Q: The most distinctive residue at this site is a glutamate, the only acidic side chain among the strand residues the binder meets. The target is a DUF296 domain-containing protein from Bacteroidota, possibly one domain of a longer chain. Target sequence: MLSTVGEVKNYVIIFAKGDEAVSGMTEFAQKYNVKSGHYQAIGDALHIELGWFDYKRKEFLVIDVDSSEVTSFTGDLVWYKNKPVAHTHMTTSLRDGSVKGGHLLQLIVGPTLEVFVTVEPTPLYKKLDEEFNAGLIDPDLKK
The binder is a 63-residue minibinder. Starting sequence: SKSADDYAYPALIVEFPPELAPEVRALVARLREEGASMDEQVAAFEQFARDYGVSLLIEEWRK

Co-folded model of the target and the binder:
């Protein structure tokens, strides 16, 4: 067994019909002080807004999807400028079996979406330095 | 969109021991397939805690 880091925490978040998942994930991170987490989900949506970032225009191309089945949903909870950010990529299946996917901007749940979250403890950068006697770890870990 | 108090809150949050993740996933899938109500979901997690001899944090957010 490798060296232990702090306690890993697991949550399941069950959203109900009408809940919005992106804001729900960031509110969860705020309330439970989740500084670093990753998640996946299964469920259904009444409406989804997906984005594809056009790097030349520096803007999202938005794709709207009506009622669909969420077929993949993975993301990370991180903090940026002291605010939680839920960064999700997903795919969703339409009634005819076609699939759309992208960067999640908004998801209105219906009837449910179940999100499984793994929260990693704060990295042990000080302990790692002592063990490996290595050069500096990326200073951006502080911000 | 709804007010911040209504809009952003999920219905149920459960913290569980990592080693029981497969069992929790099975429970959640069953509850979804059964169309379980909030009360039924809470009761199921409470029974799960008794059956496995663990403590779970179970928090309802929806009023």
């Amino acid at each position: 067994m490798l060296s232990t880091v702090g306690e890993v925490k697991n949550y399941v978040i069950i959203f109900a019909k009408g809940d919005e998942a992106v804001s729900g994930m960031t509110e969860f991170a705020q309330k439970y002080n989740v500084k670093s987490g990753h998640y996946q989900a299964i469920g259904d949506a009444l409406h989804i807004e997906l984005g594809w970032f056009d790097y030349k225009r520096k803007e999202f191309l938005v794709i709207d999807v009506d009622s669909s089945e969420v077929t993949s949903f993975t993301g990370d909870l991180v903090w940026y400028k002291n605010k939680p950010v839920a960064h999700t990529h997903m795919t969703t299946s339409l009634r005819d079996g076609s699939v759309k996917g992208g960067h999640l901007l908004q998801l209105i749940v219906g009837p449910t979406l179940e999100v499984f979250v793994t929260v990693e403890p704060t990295p042990l950068y000080k302990k790692l330095d002592e063990e490996f006697n290595a050069g500096l770890i990326d200073p951006d870990l502080k911000k | 969109s709804k007010s911040a108090d209504d809009y952003a809150y999920p219905a149920l949050i459960v913290e569980f021991p990592p080693e029981l993740a497969p069992e929790v996933r099975a429970l959640v899938a069953r509850l979804r397939e059964e169309g379980a109500s909030m009360d039924e979901q809470v009761a199921a997690f409470e029974q799960f805690a008794r059956d496995y001899g663990v403590s779970l944090l179970i928090e309802e957010w929806r009023k």
That glutamate is the target's Glu114. What surrounds it, and what does the binder place there?

A: It lies between the target's Thr112 and Phe116. Binder helix 1 covers this patch: Arg32 forms a salt bridge with Glu114, while Val24, Arg25 and Val28 pack against Phe116. Beside it, the binder's first strand pairs with the target strand running from Asn10 to Ala16, and its second strand sets Glu59 and Trp61 against the target helix that carries Glu27, Phe28, Lys31 and Tyr32. All structures and binding effects discussed here are computed, not measured, so whether any of these designs really binds is unknown.

Q: The first mutant carries tyrosine 7 to phenylalanine and phenylalanine 16 to alanine. Tyr7, in the N-terminal loop, has no steady target contact. Phe16, on strand 1, packs on the target's Asn10, Tyr11, Val12 and Phe116, and its backbone bonds to Asn10. Is this pair neutral as far as binding goes?

A: No, it is predicted to be strongly detrimental, so the parent sequence stays. Ala16 keeps the backbone hydrogen bond but loses all the side-chain packing, and Val24 loses Phe116 too. The likely reason is the missing bulk at position 16, though the two substitutions are not separated. Phe7 only grazes the target's Ser23.

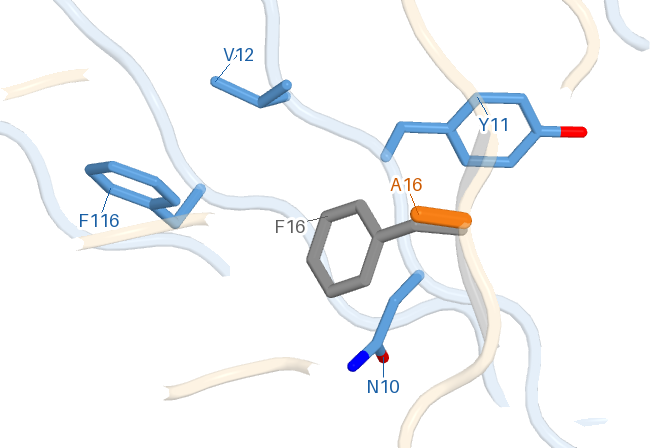
Close-up of phenylalanine 16 to alanine, old side chain gray and new one orange, with the target's Asn10, Tyr11, Val12 and Phe116 in blue. The close-ups each come from a single predicted structure, whose polar contacts are dashed; a bond that most other predictions lack is treated as absent in the text.

Q: Next, tyrosine 7 to glutamine with phenylalanine 45 to tyrosine. Tyr7 still has no steady contact; Phe45, on helix 2, lightly touches the target's Val12 and Ile14. True or false: this mutant strengthens binding to the target?

A: False; predicted binding gets weaker, and the parent is kept. Gln7 also finds no steady partner, and Tyr45 touches the same two residues as lightly as before. The binder's Tyr9 even gains contact with Glu27, and Arg32 with Thr112. The contacts do not explain the drop, nor show which substitution causes it.

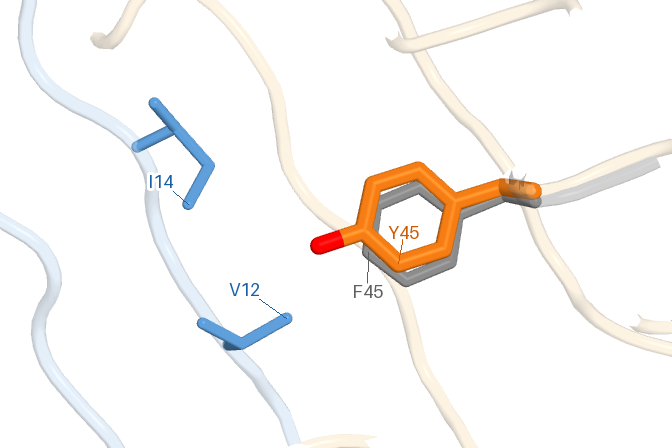
Phenylalanine 45 to tyrosine, near the target's Val12 and Ile14.

Q: Now a single substitution, alanine 8 to arginine, in the N-terminal loop. Ala8 has no steady target contact. Does binding to the target go down?

A: No, it is predicted to stay level, and the parent sequence is unchanged. Arg8 makes no steady contact either, so the added charge and length probably stay in solvent.

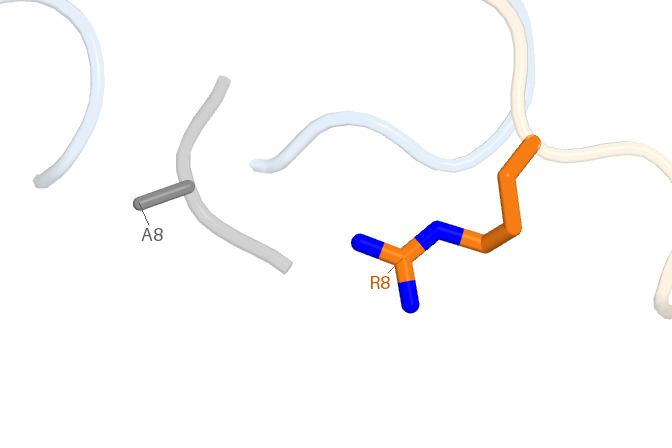
Alanine 8 to arginine, with the old binder laid onto the new pose and no target residue close enough to draw.

Q: Take alanine 11 to proline plus leucine 57 to histidine. Ala11, on strand 1, brushes the target's Ile14, Phe15 and Asp19; Leu57, on strand 2, brushes Tyr32. Is the pair favourable or unfavourable for binding?

A: Neither; it is predicted to be neutral, and the parent stays. Pro11 packs on Phe15 and Asp19, and His57 still only brushes Tyr32. Both sites make light contacts before and after, which may be why little changes, although opposing effects could also cancel.

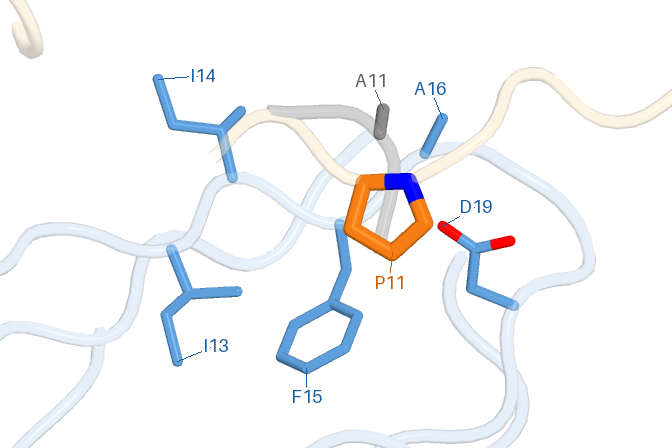
Alanine 11 to proline, with the target's Ile13, Ile14, Phe15, Ala16 and Asp19.

Q: Consider valine 28 to tyrosine on helix 1. Val28 packs on the target's Val12, Glu114 and Phe116. Should this substitution be prioritized when choosing binders to make?

A: No, deprioritize it; predicted binding falls by a large margin, and the parent remains. Tyr28 gains a hydrogen bond to Glu114 and packs on Ile14, but loses Val12 and Phe116. A plausible reading is that the larger ring does not fit the space valine filled, and that one polar contact does not compensate.

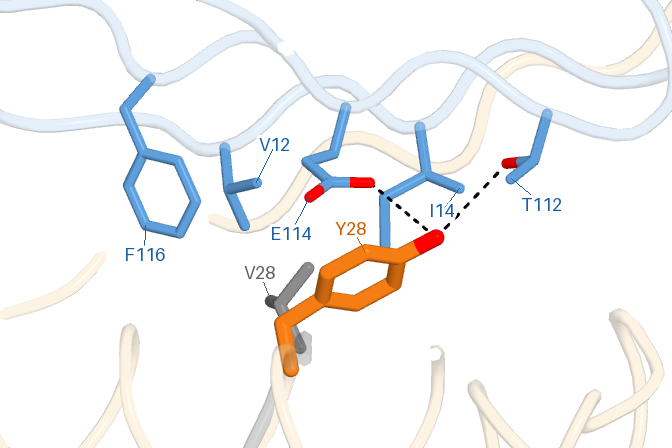
Valine 28 to tyrosine, with the target's Val12, Ile14, Thr112, Glu114 and Phe116.

Q: Back to position 16, this time alone: phenylalanine 16 to isoleucine. In the parent, Phe16 packs on the target's Asn10, Tyr11, Val12 and Phe116. Does the substitution damage binding to the target?

A: It does; predicted binding suffers, and the parent is retained. Ile16 still reaches all four residues and keeps its backbone bond to Asn10, but Val24 loses Phe116 and Pro18 loses Asn10. Isoleucine is greasy but not aromatic, so it probably covers this patch less well than the flat ring.

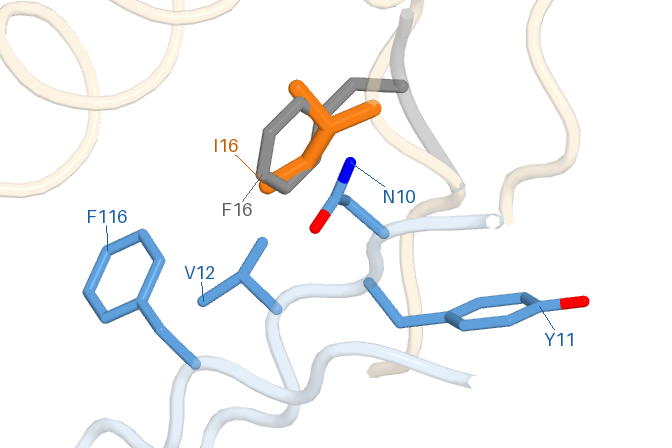
Phenylalanine 16 to isoleucine, with the target's Asn10, Tyr11, Val12 and Phe116.

Q: The next mutant combines alanine 8 to proline with arginine 32 to isoleucine. Ala8 has no steady contact, while Arg32 packs on the target's Glu114 and forms a salt bridge with it. Is this a neutral change for binding?

A: No, it is predicted to be beneficial, and this mutant becomes the new parent sequence. Ile32 gives up the salt bridge but packs on both Thr112 and Glu114, Val28 now also reaches Ile14, and Pro8 lightly touches Lys17. Extra nonpolar packing may help, but the gain belongs to the pair until a variant separates them.

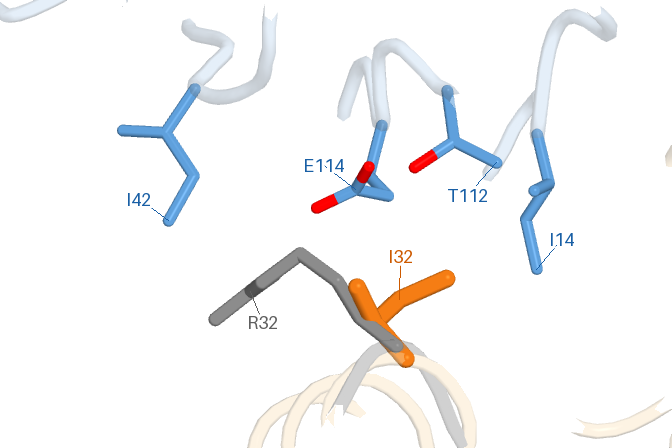
Arginine 32 to isoleucine, with the target's Ile14, Ile42, Thr112 and Glu114.

Q: From that parent, proline 10 to asparagine, at the start of strand 1. Pro10 just grazes the target's Ala16. True or false: the substitution strengthens binding?

A: True; binding is predicted to improve, and this mutant is the new parent. The backbone of Asn10 now hydrogen-bonds to the backbone of Ala16 and to Asp19. Proline has no backbone N–H to donate, so its removal probably lets the strand pair more fully. Nearby, Tyr7 now packs on Glu27 and hydrogen-bonds to Lys31, and Tyr9 packs on Asp19. Some contacts of Leu12, Val24 and Trp61 are lost.

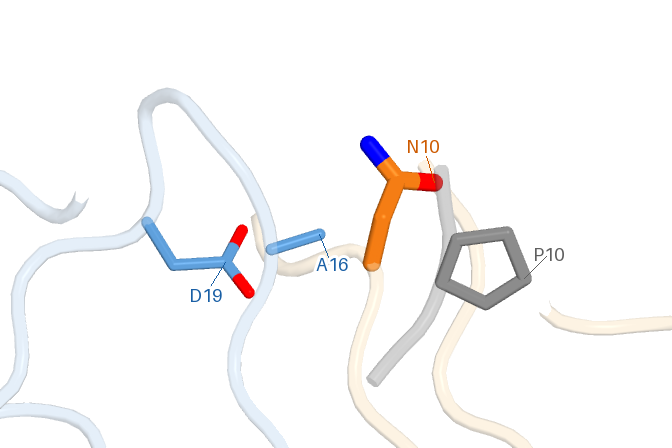
Proline 10 to asparagine, with the target's Ala16 and Asp19.

Q: Now isoleucine 32 back to arginine, with Pro8 and Asn10 kept. Ile32 packs on the target's Thr112 and Glu114. Does binding go down?

A: No, it is predicted to hold level, and the parent is unchanged. Arg32 restores the salt bridge with Glu114 but loses Thr112, while Val24 regains Phe116. Charge pairing and nonpolar packing seem to trade evenly here. That leaves open how much of the earlier paired gain came from Ile32 and how much from Pro8.

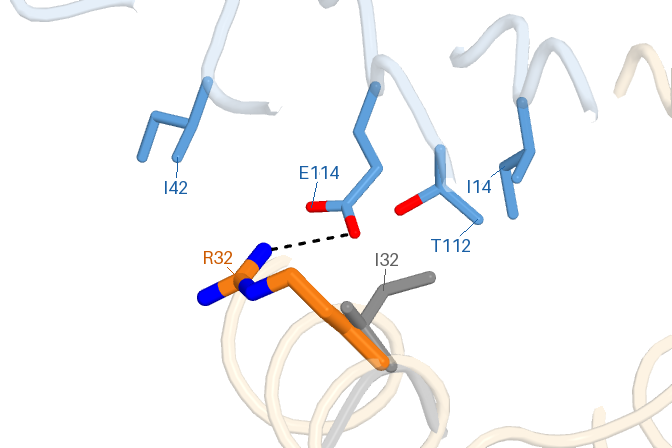
Isoleucine 32 to arginine, with the target's Ile14, Ile42, Thr112 and Glu114.

Q: Lysine 2 to arginine is a conservative swap near the N-terminus, where Lys2 has no steady target contact. Favourable or unfavourable for binding?

A: Neither; it looks neutral in the prediction, and the parent stays. Arg2 sits near the target's Lys31, a like charge that offers no attraction, but the positive charge was already there with lysine.

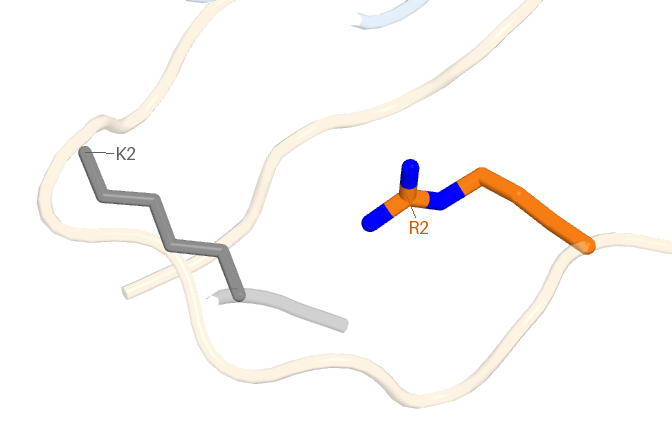
Lysine 2 to arginine, with the old binder laid onto the new pose and no target residue close enough to draw.

Q: Position 16 again: phenylalanine 16 to tyrosine. Phe16 still packs on the target's Asn10, Tyr11, Val12 and Phe116. Should this one be prioritized?

A: There is no particular reason to; predicted binding is unchanged, and the parent keeps its phenylalanine. Tyr16 loses Phe116 but holds the other three residues and the backbone bond to Asn10. Keeping an aromatic ring probably preserves what matters, as the isoleucine swap at this site did not.

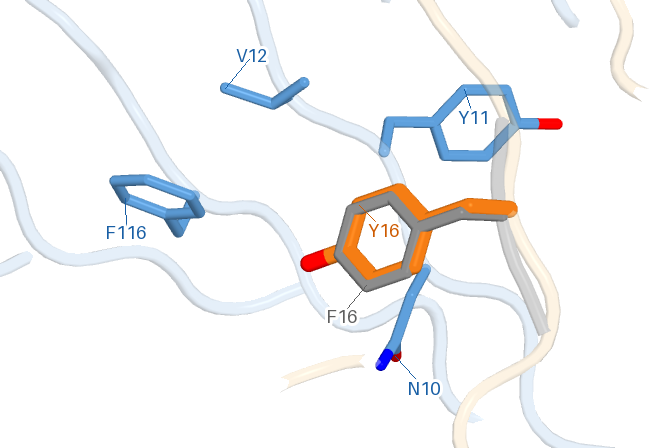
Phenylalanine 16 to tyrosine, with the target's Asn10, Tyr11, Val12 and Phe116.

Q: This mutant pairs lysine 2 to phenylalanine with isoleucine 13 to glutamate. Lys2 touches nothing steadily; the binder's Ile13, on strand 1, packs on the target's Ile13, Phe28 and Tyr32. Does the pair damage binding?

A: It does; binding is predicted to fall sharply, and the parent stays. Glu13 gains a salt bridge with Lys31 and a hydrogen bond to Tyr32, yet its charge now sits against Ile13 and Phe28 of the target, a likely cost. Asn10 also loses its bond to Ala16, and Tyr7 its contacts with Glu27 and Lys31. Phe2 makes no steady contact, but its share is not isolated.

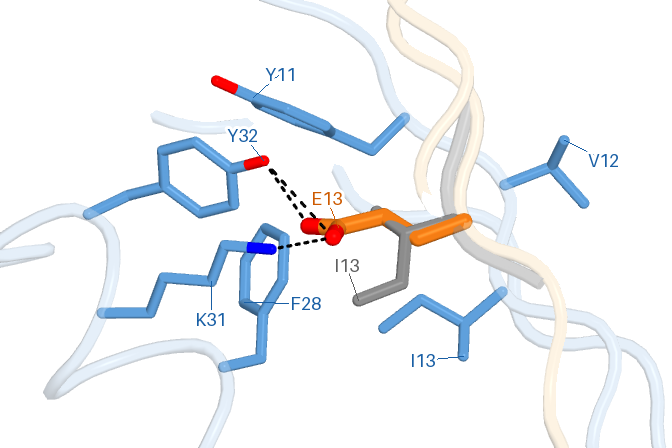
Isoleucine 13 to glutamate, with the target's Tyr11, Val12, Ile13, Phe28, Lys31 and Tyr32.

Q: Isoleucine 32 to arginine returns, joined by lysine 63 to arginine at the C-terminus. Ile32 packs on the target's Thr112 and Glu114; Lys63 has no steady contact. Is the pair neutral for binding?

A: Yes, it is predicted to be neutral, so the parent stands. Arg32 again pairs with Glu114, and Arg63 forms a salt bridge with Asp19. An extra charge pair at the edge may bring little because water competes for both partners.

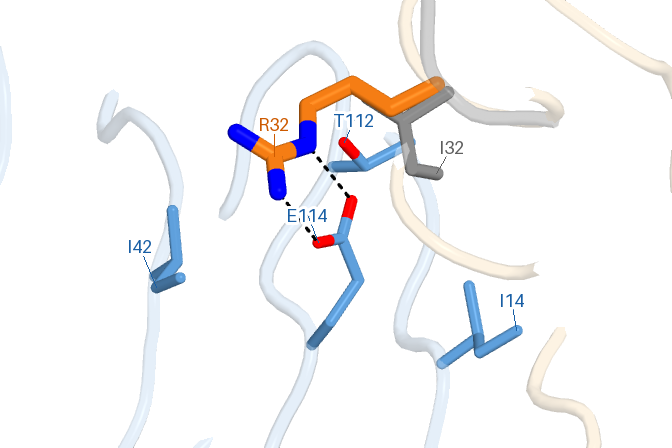
Isoleucine 32 to arginine, in the mutant that also changes Lys63, with the target's Ile14, Ile42, Thr112 and Glu114.

Q: The same arginine at 32 now comes with proline 18 to arginine. Pro18, in the loop after strand 1, packs on the target's Val8 and Asn10, and Ile32 on Thr112 and Glu114. True or false: this mutant strengthens binding?

A: False; predicted binding is essentially unchanged, and the parent is kept. Arg32 forms salt bridges with both Asp44 and Glu114 and packs on Gly43, while Arg18 only skims Val8 and Asn10. The new charge pairs may offset the lost packing, but the pair cannot be split.

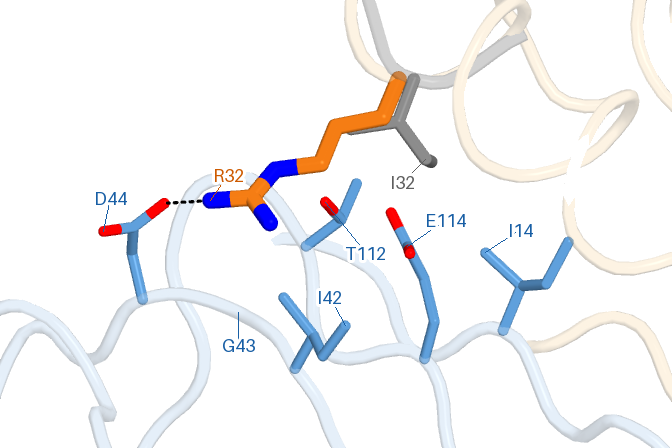
Isoleucine 32 to arginine, in the mutant that also changes Pro18, with the target's Ile14, Ile42, Gly43, Asp44, Thr112 and Glu114.

Q: Next, tyrosine 9 to arginine with arginine 25 to alanine. Tyr9 packs on the target's Asp19, Ser23, Gly24 and Glu27, and hydrogen-bonds to Ser23 and to the backbone of Ser23 and Gly24. Arg25 packs on Phe116. Does binding go down?

A: Yes, it is predicted to go down, and the parent remains. Arg9 gains a salt bridge with Glu27 and bonds to Ser23 and the backbone of Glu20, but the ring's packing is gone. Ala25 still touches Phe116. Tyr7 also loses Glu27 and Lys31. The lost aromatic packing is a plausible cause, though Ala25 may contribute.

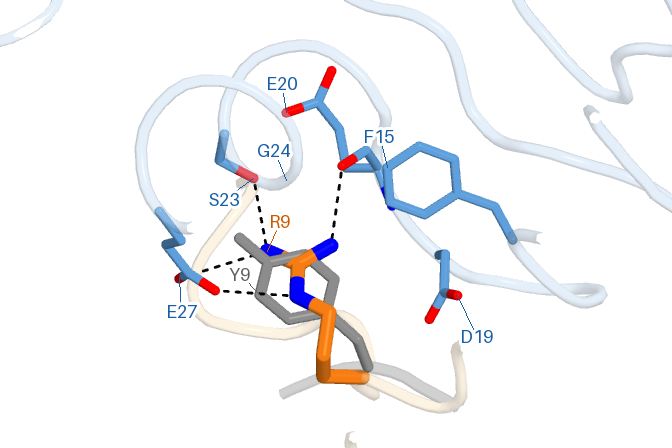
Tyrosine 9 to arginine, with the target's Phe15, Asp19, Glu20, Ser23, Gly24 and Glu27.

Q: Now tyrosine 7 to aspartate with isoleucine 13 to lysine. Tyr7 packs on the target's Glu27 and hydrogen-bonds to Lys31; the binder's Ile13 packs on Ile13, Phe28 and Tyr32 of the target. Favourable or unfavourable?

A: Unfavourable, with a large predicted loss of binding; the parent stays. Asp7 has no steady contact. Lys13 packs on Tyr11, Phe28 and Tyr32 but leaves the target's Ile13. Charge in a largely nonpolar spot is again a likely problem, though the loss of Tyr7 is mixed in.

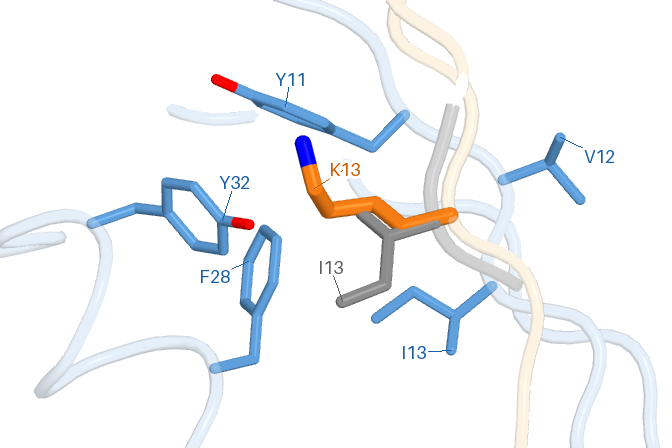
Isoleucine 13 to lysine, with the target's Tyr11, Val12, Ile13, Phe28 and Tyr32.

Q: Isoleucine 32 to valine trims the side chain that packs on the target's Thr112 and Glu114. Should it be prioritized?

A: No particular reason; binding is predicted to be unchanged, and the parent stays. Val32 keeps Glu114 and loses Thr112. The two side chains are similar in size and equally nonpolar, which fits the small effect.

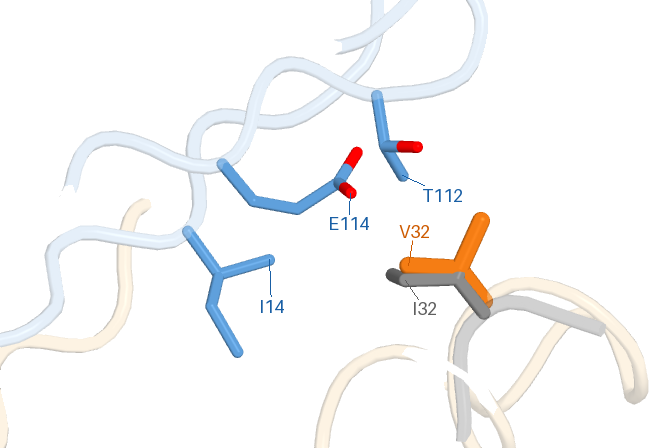
Isoleucine 32 to valine, with the target's Ile14, Thr112 and Glu114.

Q: Asparagine 10 to lysine tests the strand's first position. The backbone of Asn10 bonds to the backbone of Ala16 and to Asp19 of the target. Does the substitution damage binding?

A: It does; predicted binding weakens, and the parent is retained. Lys10 keeps the backbone bond to Asp19 but loses the one to Ala16. Tyr7 also lets go of Glu27 and Lys31. The weaker strand pairing probably accounts for at least part of the drop.

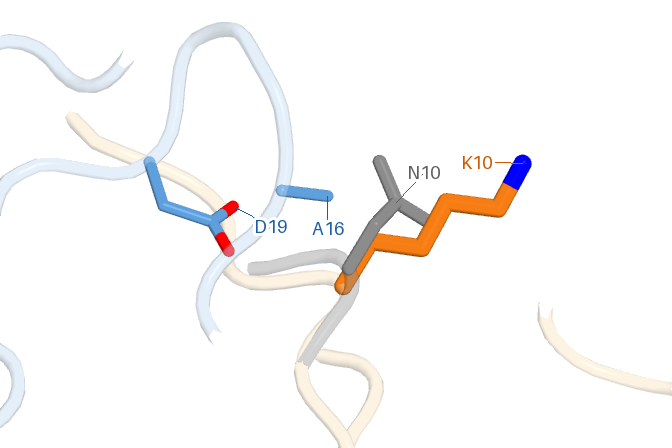
Asparagine 10 to lysine, with the target's Ala16 and Asp19.

Q: Which sequence is the overall best, and how does it compare with the start?

A: It is the parent carrying Pro8, Asn10 and Ile32, predicted to bind far better than the starting design. Final sequence: SKSADDYPYNALIVEFPPELAPEVRALVARLIEEGASMDEQVAAFEQFARDYGVSLLIEEWRK

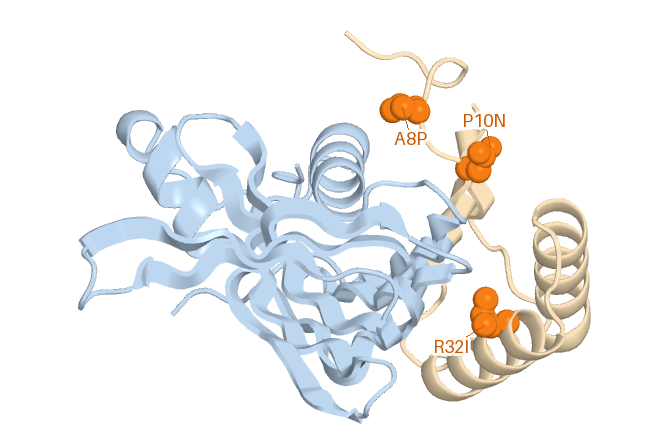
The whole final complex, target pale blue and binder pale orange, with the side chains that differ from the start as orange spheres.

Q: What, then, does this target want from a binder?

A: The predictions favor a first strand that pairs cleanly with the target's Asn10 to Ala16. At position 10, asparagine is preferred over both proline and lysine. Position 16 wants an aromatic ring: phenylalanine and tyrosine come out level, isoleucine is worse, and alanine appears only in a much worse double mutant. Position 13 appears to want a nonpolar side chain against the target's Ile13, Phe28 and Tyr32; glutamate and lysine both accompany large losses, each alongside another substitution.

On helix 1, position 28 favors compact valine, and tyrosine is best avoided. Position 32, facing Glu114, is tolerant: isoleucine, valine and arginine come out level in the later parent, so a salt bridge there is optional. In the N-terminal loop, tyrosines at 7 and 9 look worth keeping for their contacts with the target helix, though every test of them included a second change. Proline 8 arrived in an improved pair, so its own value is unsettled.

Positions 2 and 63 seem to offer little to gain from arginine. The main things to avoid are charge at position 13, lost aromatic surface at 16, and trading buried packing for a single new polar contact.